The target is bacterial ribose-5-phosphate isomerase B.

Target sequence: MIISIACDHGGFPLKTELVKILRAKNYEVLDRGSYDLNRVDYPEYAKAVCEDVVSKTASFGVLICTTGIGMSIYANKWKGIRAALVTNLESAHLTRQHNDSNIITMGARFTSIEDASLYVEAFVNESFEGGRHERRVNMINDKENEQ

Starting minibinder: MEEKLKEFYFRYYLEYIEEQYEKNPNITQEEADELAIEPFAEFIVDLYPEYTEEEAKEDMRERLKRYRQ

Predicted structure:
Amino acid sequence: MIISIACDHGGFPLKTELVKILRAKNYEVLDRGSYDLNRVDYPEYAKAVCEDVVSKTASFGVLICTTGIGMSIYANKWKGIRAALVTNLESAHLTRQHNDSNIITMGARFTSIEDASLYVEAFVNESFEGGRHERRVNMINDKENEQ
Amino acid sequence: MEEKLKEFYFRYYLEYIEEQYEKNPNITQEEADELAIEPFAEFIVDLYPEYTEEEAKEDMRERLKRYRQ
Repeated sequence: MIISIACDHGGFPLKTELVKILRAKNYEVLDRGSYDLNRVDYPEYAKAVCEDVVSKTASFGVLICTTGIGMSIYANKWKGIRAALVTNLESAHLTRQHNDSNIITMGARFTSIEDASLYVEAFVNESFEGGRHERRVNMINDKENEQ
Repeated sequence: MEEKLKEFYFRYYLEYIEEQYEKNPNITQEEADELAIEPFAEFIVDLYPEYTEEEAKEDMRERLKRYRQ
């Protein structure tokens, strides 16, 4: 299982520490940047993670910016991506269980390193429940294919 | 939650200050600390736009003063 992760400058300190924690727990992490505090445009870094997930190079993606909202909006433009902004541990579990999400996004403004670590682990270790949730996910995918 | 996050970022910038010392071993602690004030303030205002740059600079100066005691 490979986790692809990226951030903009606002997410860089959080992403840096999160990558260290995940690797220390033996997760395989593809770090797609950014790599310093210099100002960057978040779509450029989100693109690399979206490519990794769509191509199956990575099983899951994690995107961090100031609020996480722009990352979620951008990632959801990609065919095959279901990106969820997560703000608490319960939503990190539920987005896998109910929405079959393949990317989570987080805001550096709102998320501690401890919580970010918990959210990623909850997300990547959950299973999609299927059943009634599969029908709804299929409706989302059907809409995406109309474009 | 906001104070815990600002303290996390402050501690991240302590490493930046240490790097400035390593690059220029002839500067004083006060000079090294001063180099971090503007970068820290710019970063904080990006995350918390309700702060002015001046407020963020003063926050950093106060944190440094407490840390150095």

All structures here are computed, and so is every verdict on whether a change strengthens, weakens or preserves binding; nothing is measured.

## Variant 1: E50Q

The predicted binding call for E50Q is a loss. In the starting design, our first reference, E50 sits in a binder loop and forms a salt bridge with target R109. Glutamine is about the same size but uncharged, and with it the binder cannot be placed reliably. That suggests the negative charge helps anchor the loop, so E50 stays.

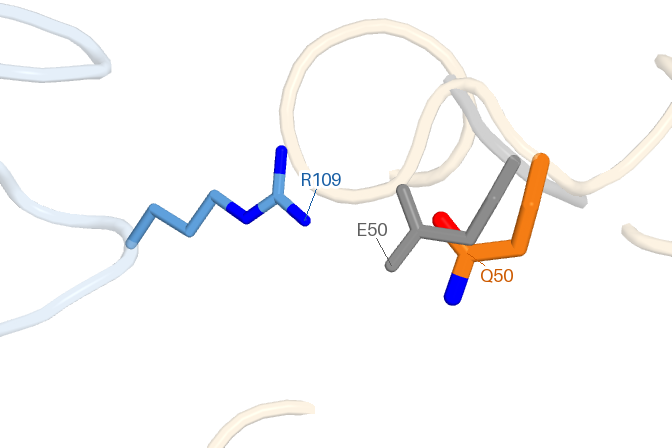
E50Q beside target R109, with the old side chain in gray, the new one in orange and target residues in blue. The close-ups each come from a single predicted structure, whose polar contacts are dashed; the text counts only contacts that most of the models share.

## Variant 2: E15K

For E15K, the predicted outcome is a gain of affinity. The glutamate on binder helix 1 has no lasting contact with the target, whereas lysine forms a salt bridge with target E17. It also comes near the like charge of target K20, but the bridge seems to outweigh that cost. This becomes the reference.

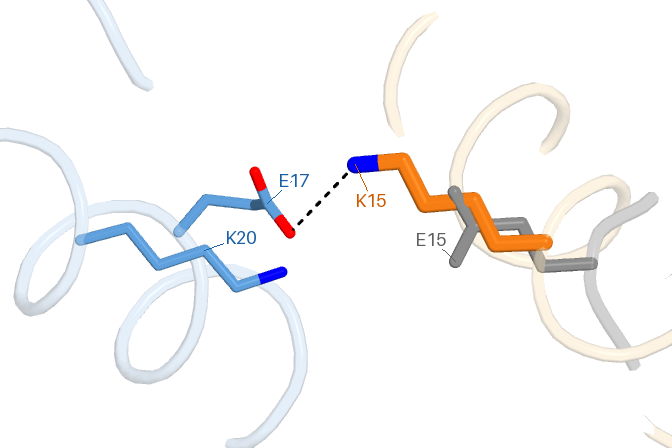
E15K with target E17 and K20.

## Variant 3: D46E, L47D, P49L, E50L

With D46E, L47D, P49L and E50L, binding drops, per the model, and the pose becomes uncertain. In the reference, D46 pairs with target R39 and E50 with target R109. Binder L47, on helix 2, lies against target G10 and makes a backbone hydrogen bond to R109, which P49 only grazes. Putting a charge in that leucine's place and removing the charge at 50 are both plausible causes, but they cannot be separated here. None is kept.

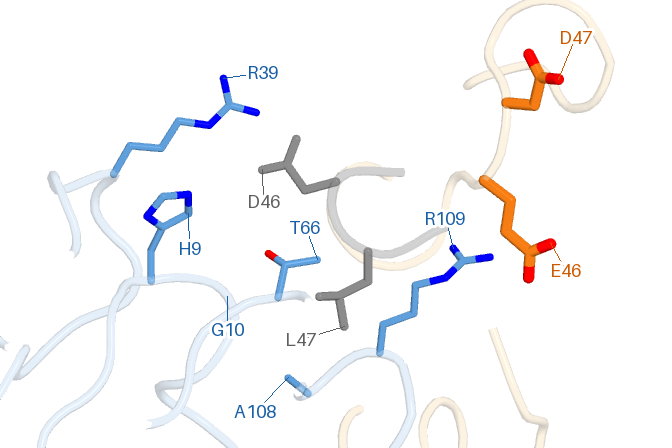
L47D and D46E laid onto the earlier design's pose, with target H9, G10, R39, T66, A108 and R109.

## Variant 4: L5F

With L5F, the binder is predicted to grip the target less well. L5, on helix 1, rests against target F110 and S112. Phenylalanine reaches T111 and S112 but gives up F110, and binder Y48 loses its hydrogen bond to the backbone of target R109. The larger ring may seat the binder a little differently. The reference stands.

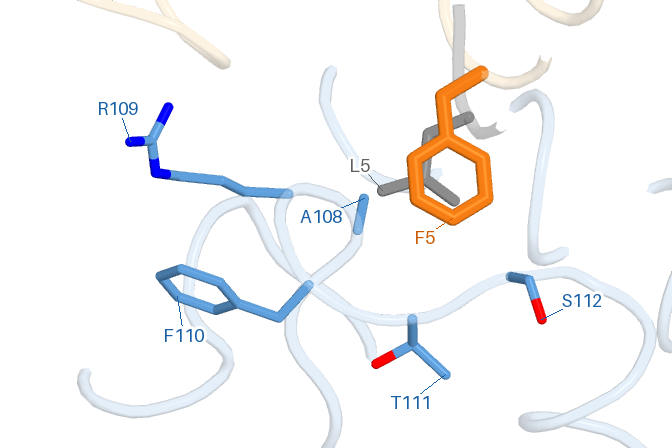
L5F beside the target stretch from A108 to S112.

## Variant 5: Y48W

Y48W is computed to be favorable for binding. The loop tyrosine leans on target R109 and hydrogen-bonds to its backbone; tryptophan keeps the packing without the bond. A broad indole suits an arginine side chain, which may more than repay the lost bond. W48 joins the reference.

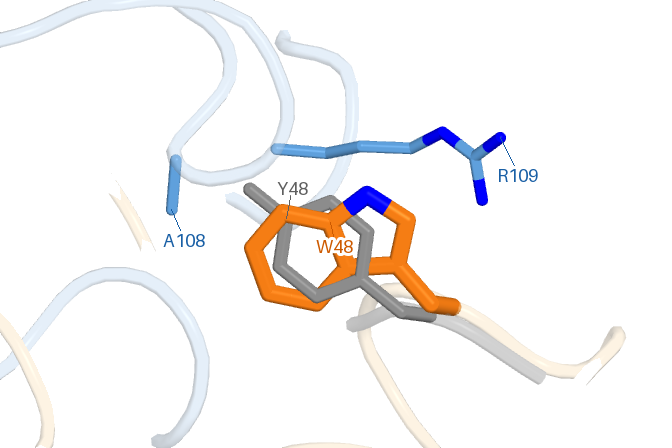
Y48W with target A108 and R109.

## Variant 6: Y12Q

The model's call for Y12Q is a loss of binding. On helix 1, the tyrosine covers target F12, P13 and T16, while glutamine touches only P13. Contact with target L37 also passes from binder Y13 to F40. Reduced coverage may explain the loss in this background, and the substitution is set aside.

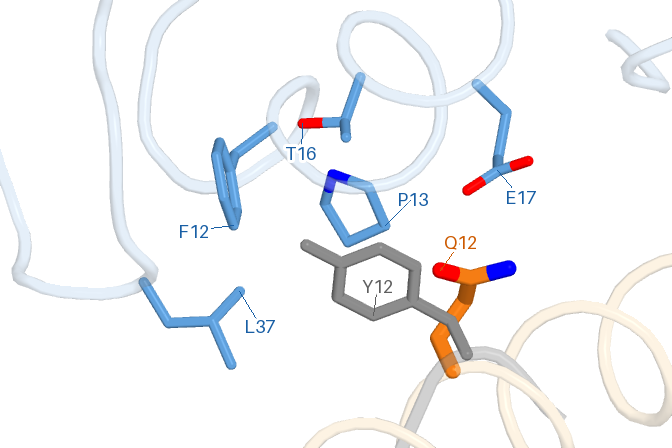
Y12Q with target F12, P13, T16, E17 and L37.

## Variant 7: L5F, Y12Q, E42K, F43L

For L5F, Y12Q, E42K and F43L together, the prediction is a gain of affinity. This time F5 keeps target F110 while adding T111 to S112, and Q12 meets target E17 as well as P13. On helix 2, position 42 only brushes target R39 with either charge. L43 keeps the old phenylalanine's contacts with target G10 and P13 but lets go of L37.

Binder P39 and F40 now meet target L37 in place of Y13. Binder K4 trades a salt bridge with target E114 for contact with S112, and Y9 loses its hydrogen bond to the target's A108 backbone.

L5F and Y12Q each lost alone, so context matters. Perhaps the smaller L43 lets the helices settle differently, but no variant isolates it. All four enter the reference.

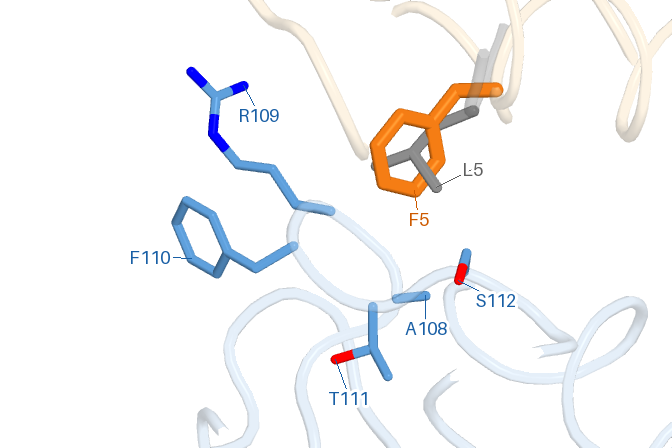
L5F with target A108, R109, F110, T111 and S112.

## Variant 8: E34K

With E34K, modelled binding falls. Neither side chain at this helix 2 position makes steady contact with the target, so the contacts do not explain the result. The reference keeps E34.

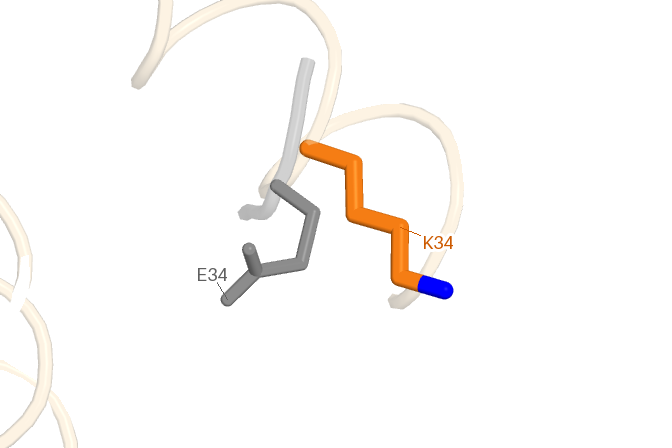
E34K, with no target residue near enough to draw.

## Variant 9: F5V, L43T, W48Y, E50Y

With F5V, L43T, W48Y and E50Y, the binder is expected to grip far worse, and no trustworthy pose emerges. The substitutions shrink the side chain on target F110 to S112, make the one on target G10 and P13 smaller and more polar, and remove both the indole and the charge facing target R109. Position 50 and the return to Y48 are suspects from earlier variants, but the blame cannot be divided. The set is discarded.

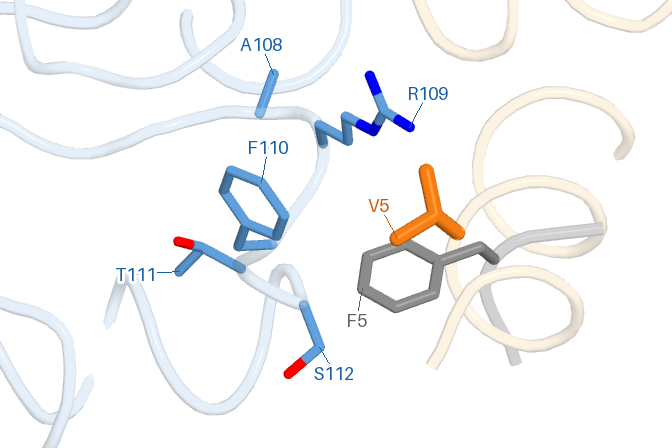
F5V with target residues A108 through S112.

## Variant 10: K4H, F8Q, Y9L, P49K

The combination of K4H, F8Q, Y9L and P49K is predicted to be strongly unfavorable, with no dependable placement on the target. In the reference, F8 on helix 1 lies across target P13, L14, E17 and I113, Y9 also meets P13, and K4 touches target S112. Stripping both rings from this largely nonpolar patch is a likely cause, though K49 also puts a positive charge near target R109. Nothing carries forward.

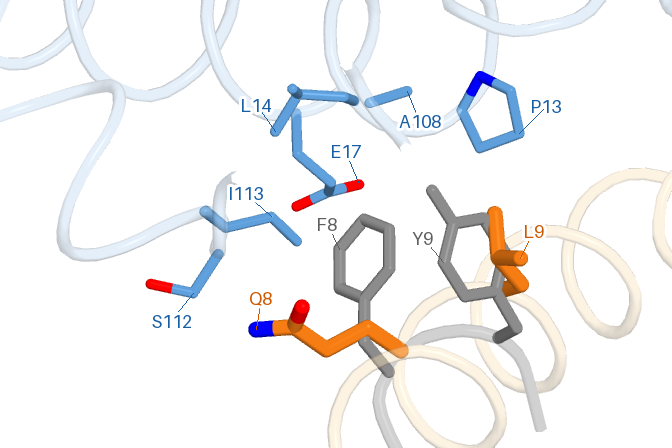
F8Q and Y9L with target P13, L14, E17, A108, S112 and I113.

## Variant 11: Q12E, K15L, P49Q, E50M

The computed call for Q12E, K15L, P49Q and E50M is a large loss, again without a clear pose. K15L and E50M remove the salt bridges to target E17 and R109, while Q12E puts an acid where glutamine touched E17. P49 has little contact to lose. Poorer charge matching is a reasonable reading, and the reference is unchanged.

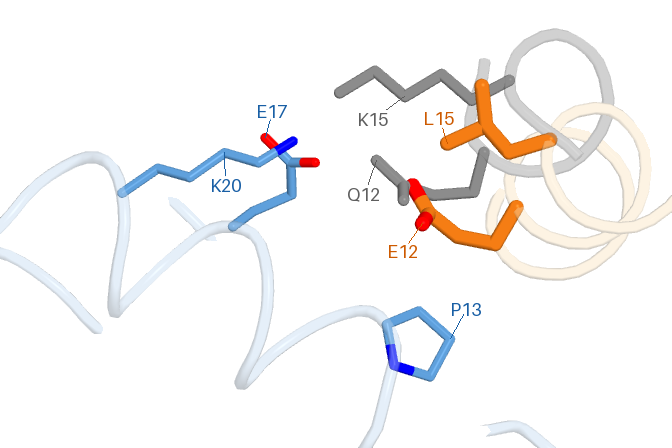
Q12E and K15L with target P13, E17 and K20.

## Variant 12: D59E

For D59E, the predicted outcome is essentially no change in affinity. The charge is preserved, and this helix 3 position has no persistent target contact before or after. D59 stays.

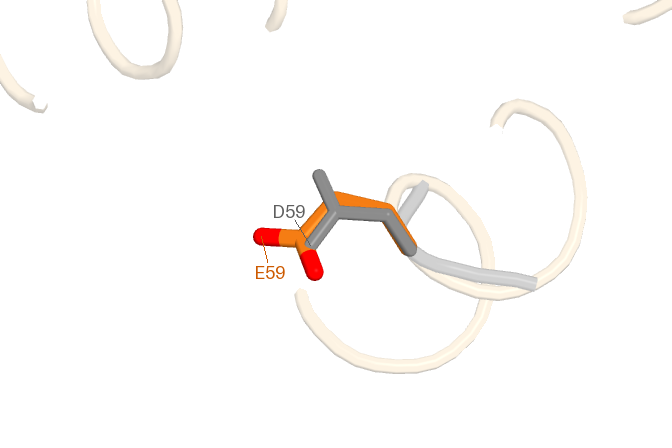
D59E, with no target residue close enough to show.

## Variant 13: R66K

With R66K, binding holds steady, per the model. This is another like-for-like swap on helix 3, where neither residue engages the target. It is not adopted.

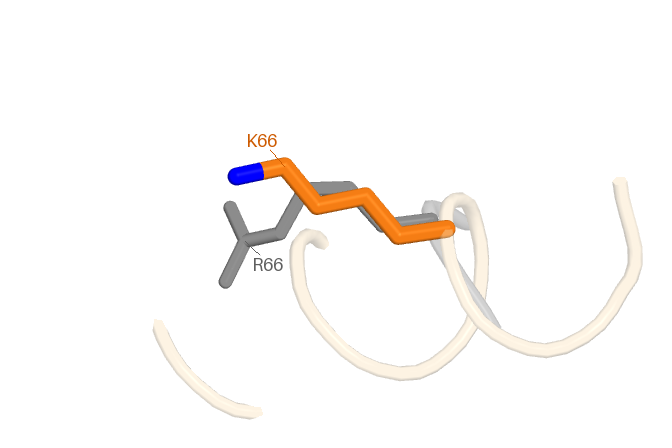
R66K, with no target residue within drawing range.

## Variant 14: F8L, K42Q, W48Y, P49E

With F8L, K42Q, W48Y and P49E, the predicted grip is much weaker and the pose is unresolved. Binder K42 and P49 only skim target R39 and R109, so the likelier causes are the smaller side chains at 8 and 48. Leucine is still hydrophobic but may not span target P13, L14, E17 and I113 as F8 does, and W48Y reverses an earlier gain. The reference stands.

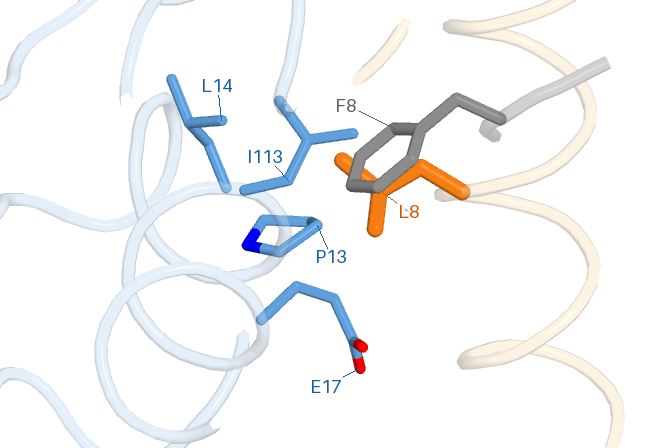
F8L with target P13, L14, E17 and I113.

## Variant 15: Y13L, E34K, P39A, M60L

Y13L, E34K, P39A and M60L are together predicted to favor binding. Binder positions 13, 34 and 60 have no steady target contact before or after, and A39 touches target L37 less than proline did, so the contacts offer no explanation. Replacing a proline within helix 2 could steady the fold, but that is untested alone, and E34K by itself was a loss. The whole set becomes the reference.

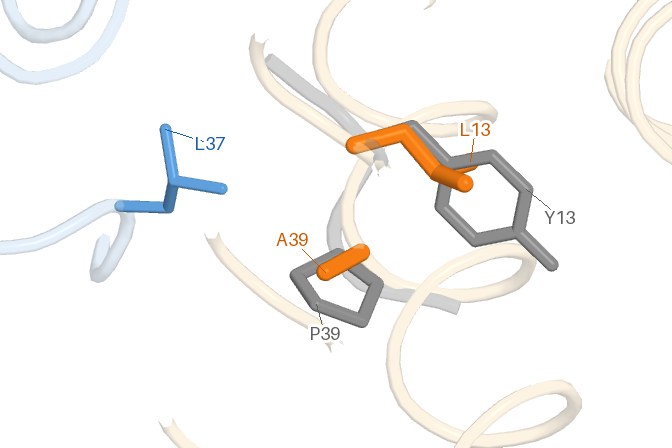
P39A and Y13L with target L37.

## Variant 16: Q12F, P25S, L47M, E50D

The predicted call for Q12F, P25S, L47M and E50D is a loss. The new phenylalanine adds contact with target F12 and T16 but lacks the hydrogen bond that Q12 now makes to target E17. M47 keeps target T66, A108 and the backbone bond to R109, trading G10 for packing against R109, which binder F5 also reaches. Loop position 25 stays out of contact.

D50 retains the charge yet loses the salt bridge to target R109, so reach appears to matter too. The lost polar contacts may outweigh the added packing, and none of this is kept.

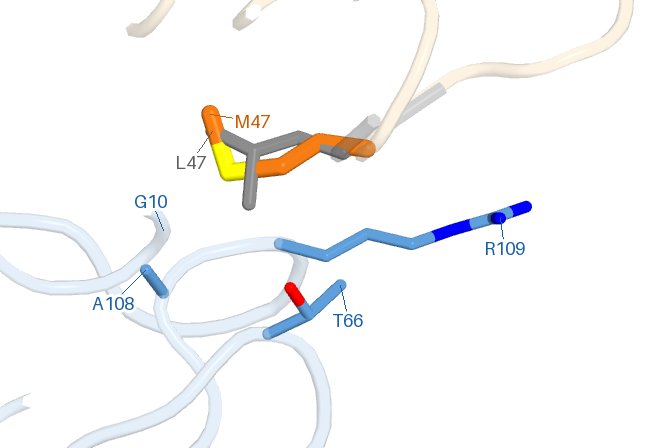
L47M with target G10, T66, A108 and R109.

## Variant 17: Q12F, K15E, A39P, F40Y

For Q12F, K15E, A39P and F40Y, the prediction is a large loss of affinity. The ring at binder position 12 covers target F12, P13 and T16 but leaves E17. E15 pairs with target K20, yet sits near the like charge of E17. Binder position 39 still only grazes target L37, and Y40 meets it as F40 did.

Target E17 thus loses its polar partners and gains a repulsive neighbor, which fits variant 2, though the restored proline may contribute. The reference is retained.

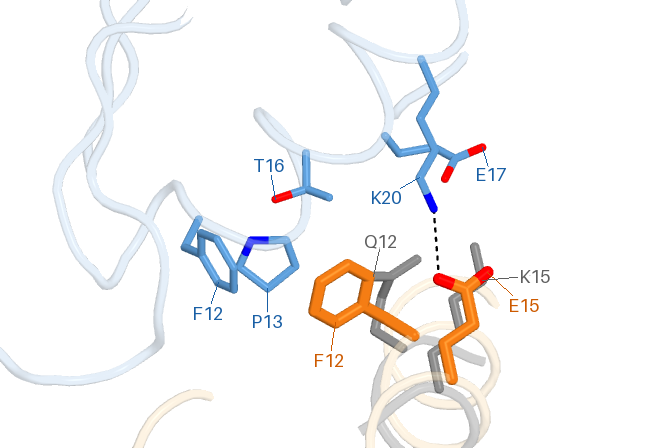
Q12F and K15E with target F12, P13, T16, E17 and K20.

## Variant 18: Q12W

With Q12W, modelled binding stays about level. Tryptophan keeps glutamine's contacts with target P13 and E17, including a hydrogen bond to E17, and adds target F12 and T16. Unlike phenylalanine, it has an NH to donate, which may be why it is tolerated. The extra coverage brings no clear benefit here, so Q12 stays.

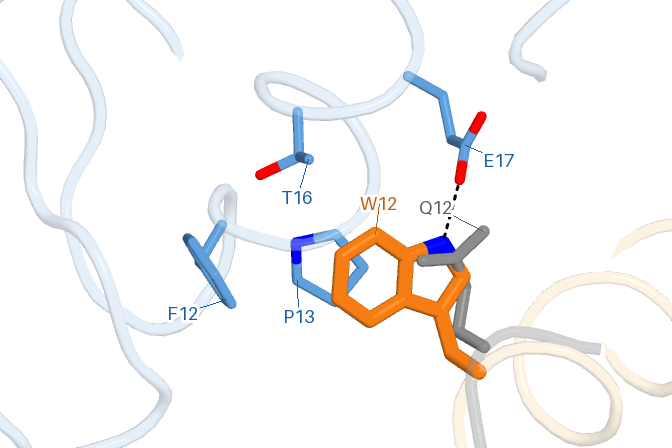
Q12W with target F12, P13, T16 and E17.

## Variant 19: D46W

With D46W, the binder is predicted to grip about as well as before. The aspartate on helix 2 forms a salt bridge with target R39; tryptophan instead lies against target H9 and R39 and hydrogen-bonds to T66. These contacts appear to offset the lost bridge. The reference keeps D46.

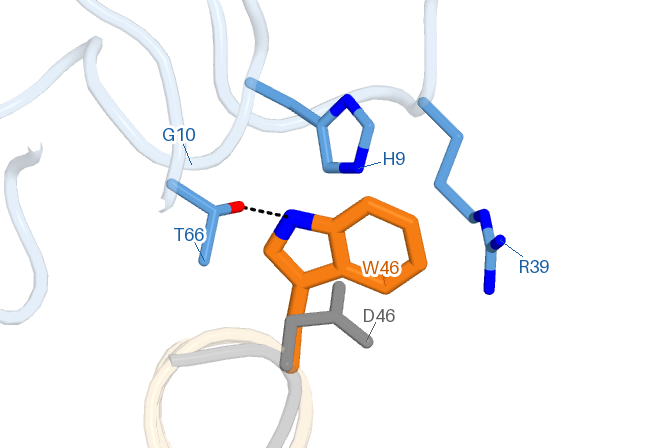
D46W with target H9, G10, R39 and T66.

## The resulting design

The best design is variant 15, which has a confidently modelled interface and is predicted to bind far better than the start. It carries L5F, Y12Q, Y13L, E15K, E34K, P39A, E42K, F43L, Y48W and M60L.

Final sequence: MEEKFKEFYFRQLLKYIEEQYEKNPNITQEEADKLAIEAFAKLIVDLWPEYTEEEAKEDLRERLKRYRQ

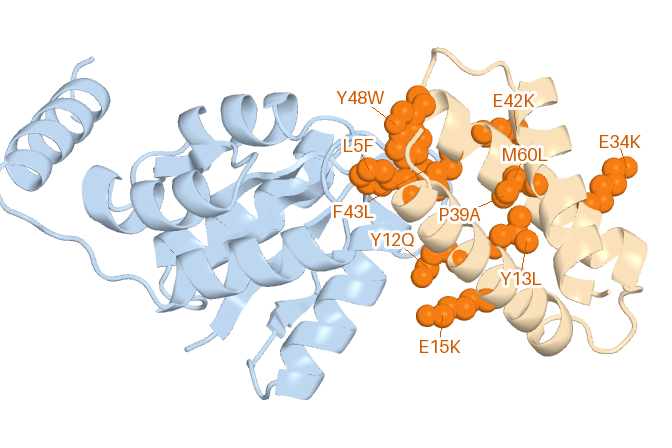
The whole final complex, with the target in pale blue, the binder in pale orange and side chains that differ from the start as orange spheres.

## What this target wants

The predictions favor nonpolar coverage flanked by well-matched charges. On binder helix 1, F8 and Y9 cover the patch around target P13, and F5 lies along target F110 to S112, although F5 succeeds only alongside other changes. On helix 2, L43 and L47 cover the area around target G10, while F40 joins Y16 from helix 1 against target L37.

The clearest single-substitution evidence favors lysine at 15 for target E17, and tryptophan at 48 plus glutamate at 50 for target R109. Position 12 accepts glutamine or tryptophan, both able to hydrogen-bond to target E17. Position 46 can meet target R39 with either an acid or an indole.

The predictions argue against neutralizing E50 or putting an acid at 15. With less certainty, since these changes come only in groups, they also disfavor shortening E50, shrinking F8 and charging position 47. Conservative swaps at 59 and 66 on helix 3 offer no predicted gain, and substitutions that lose alone can still belong in a better combination.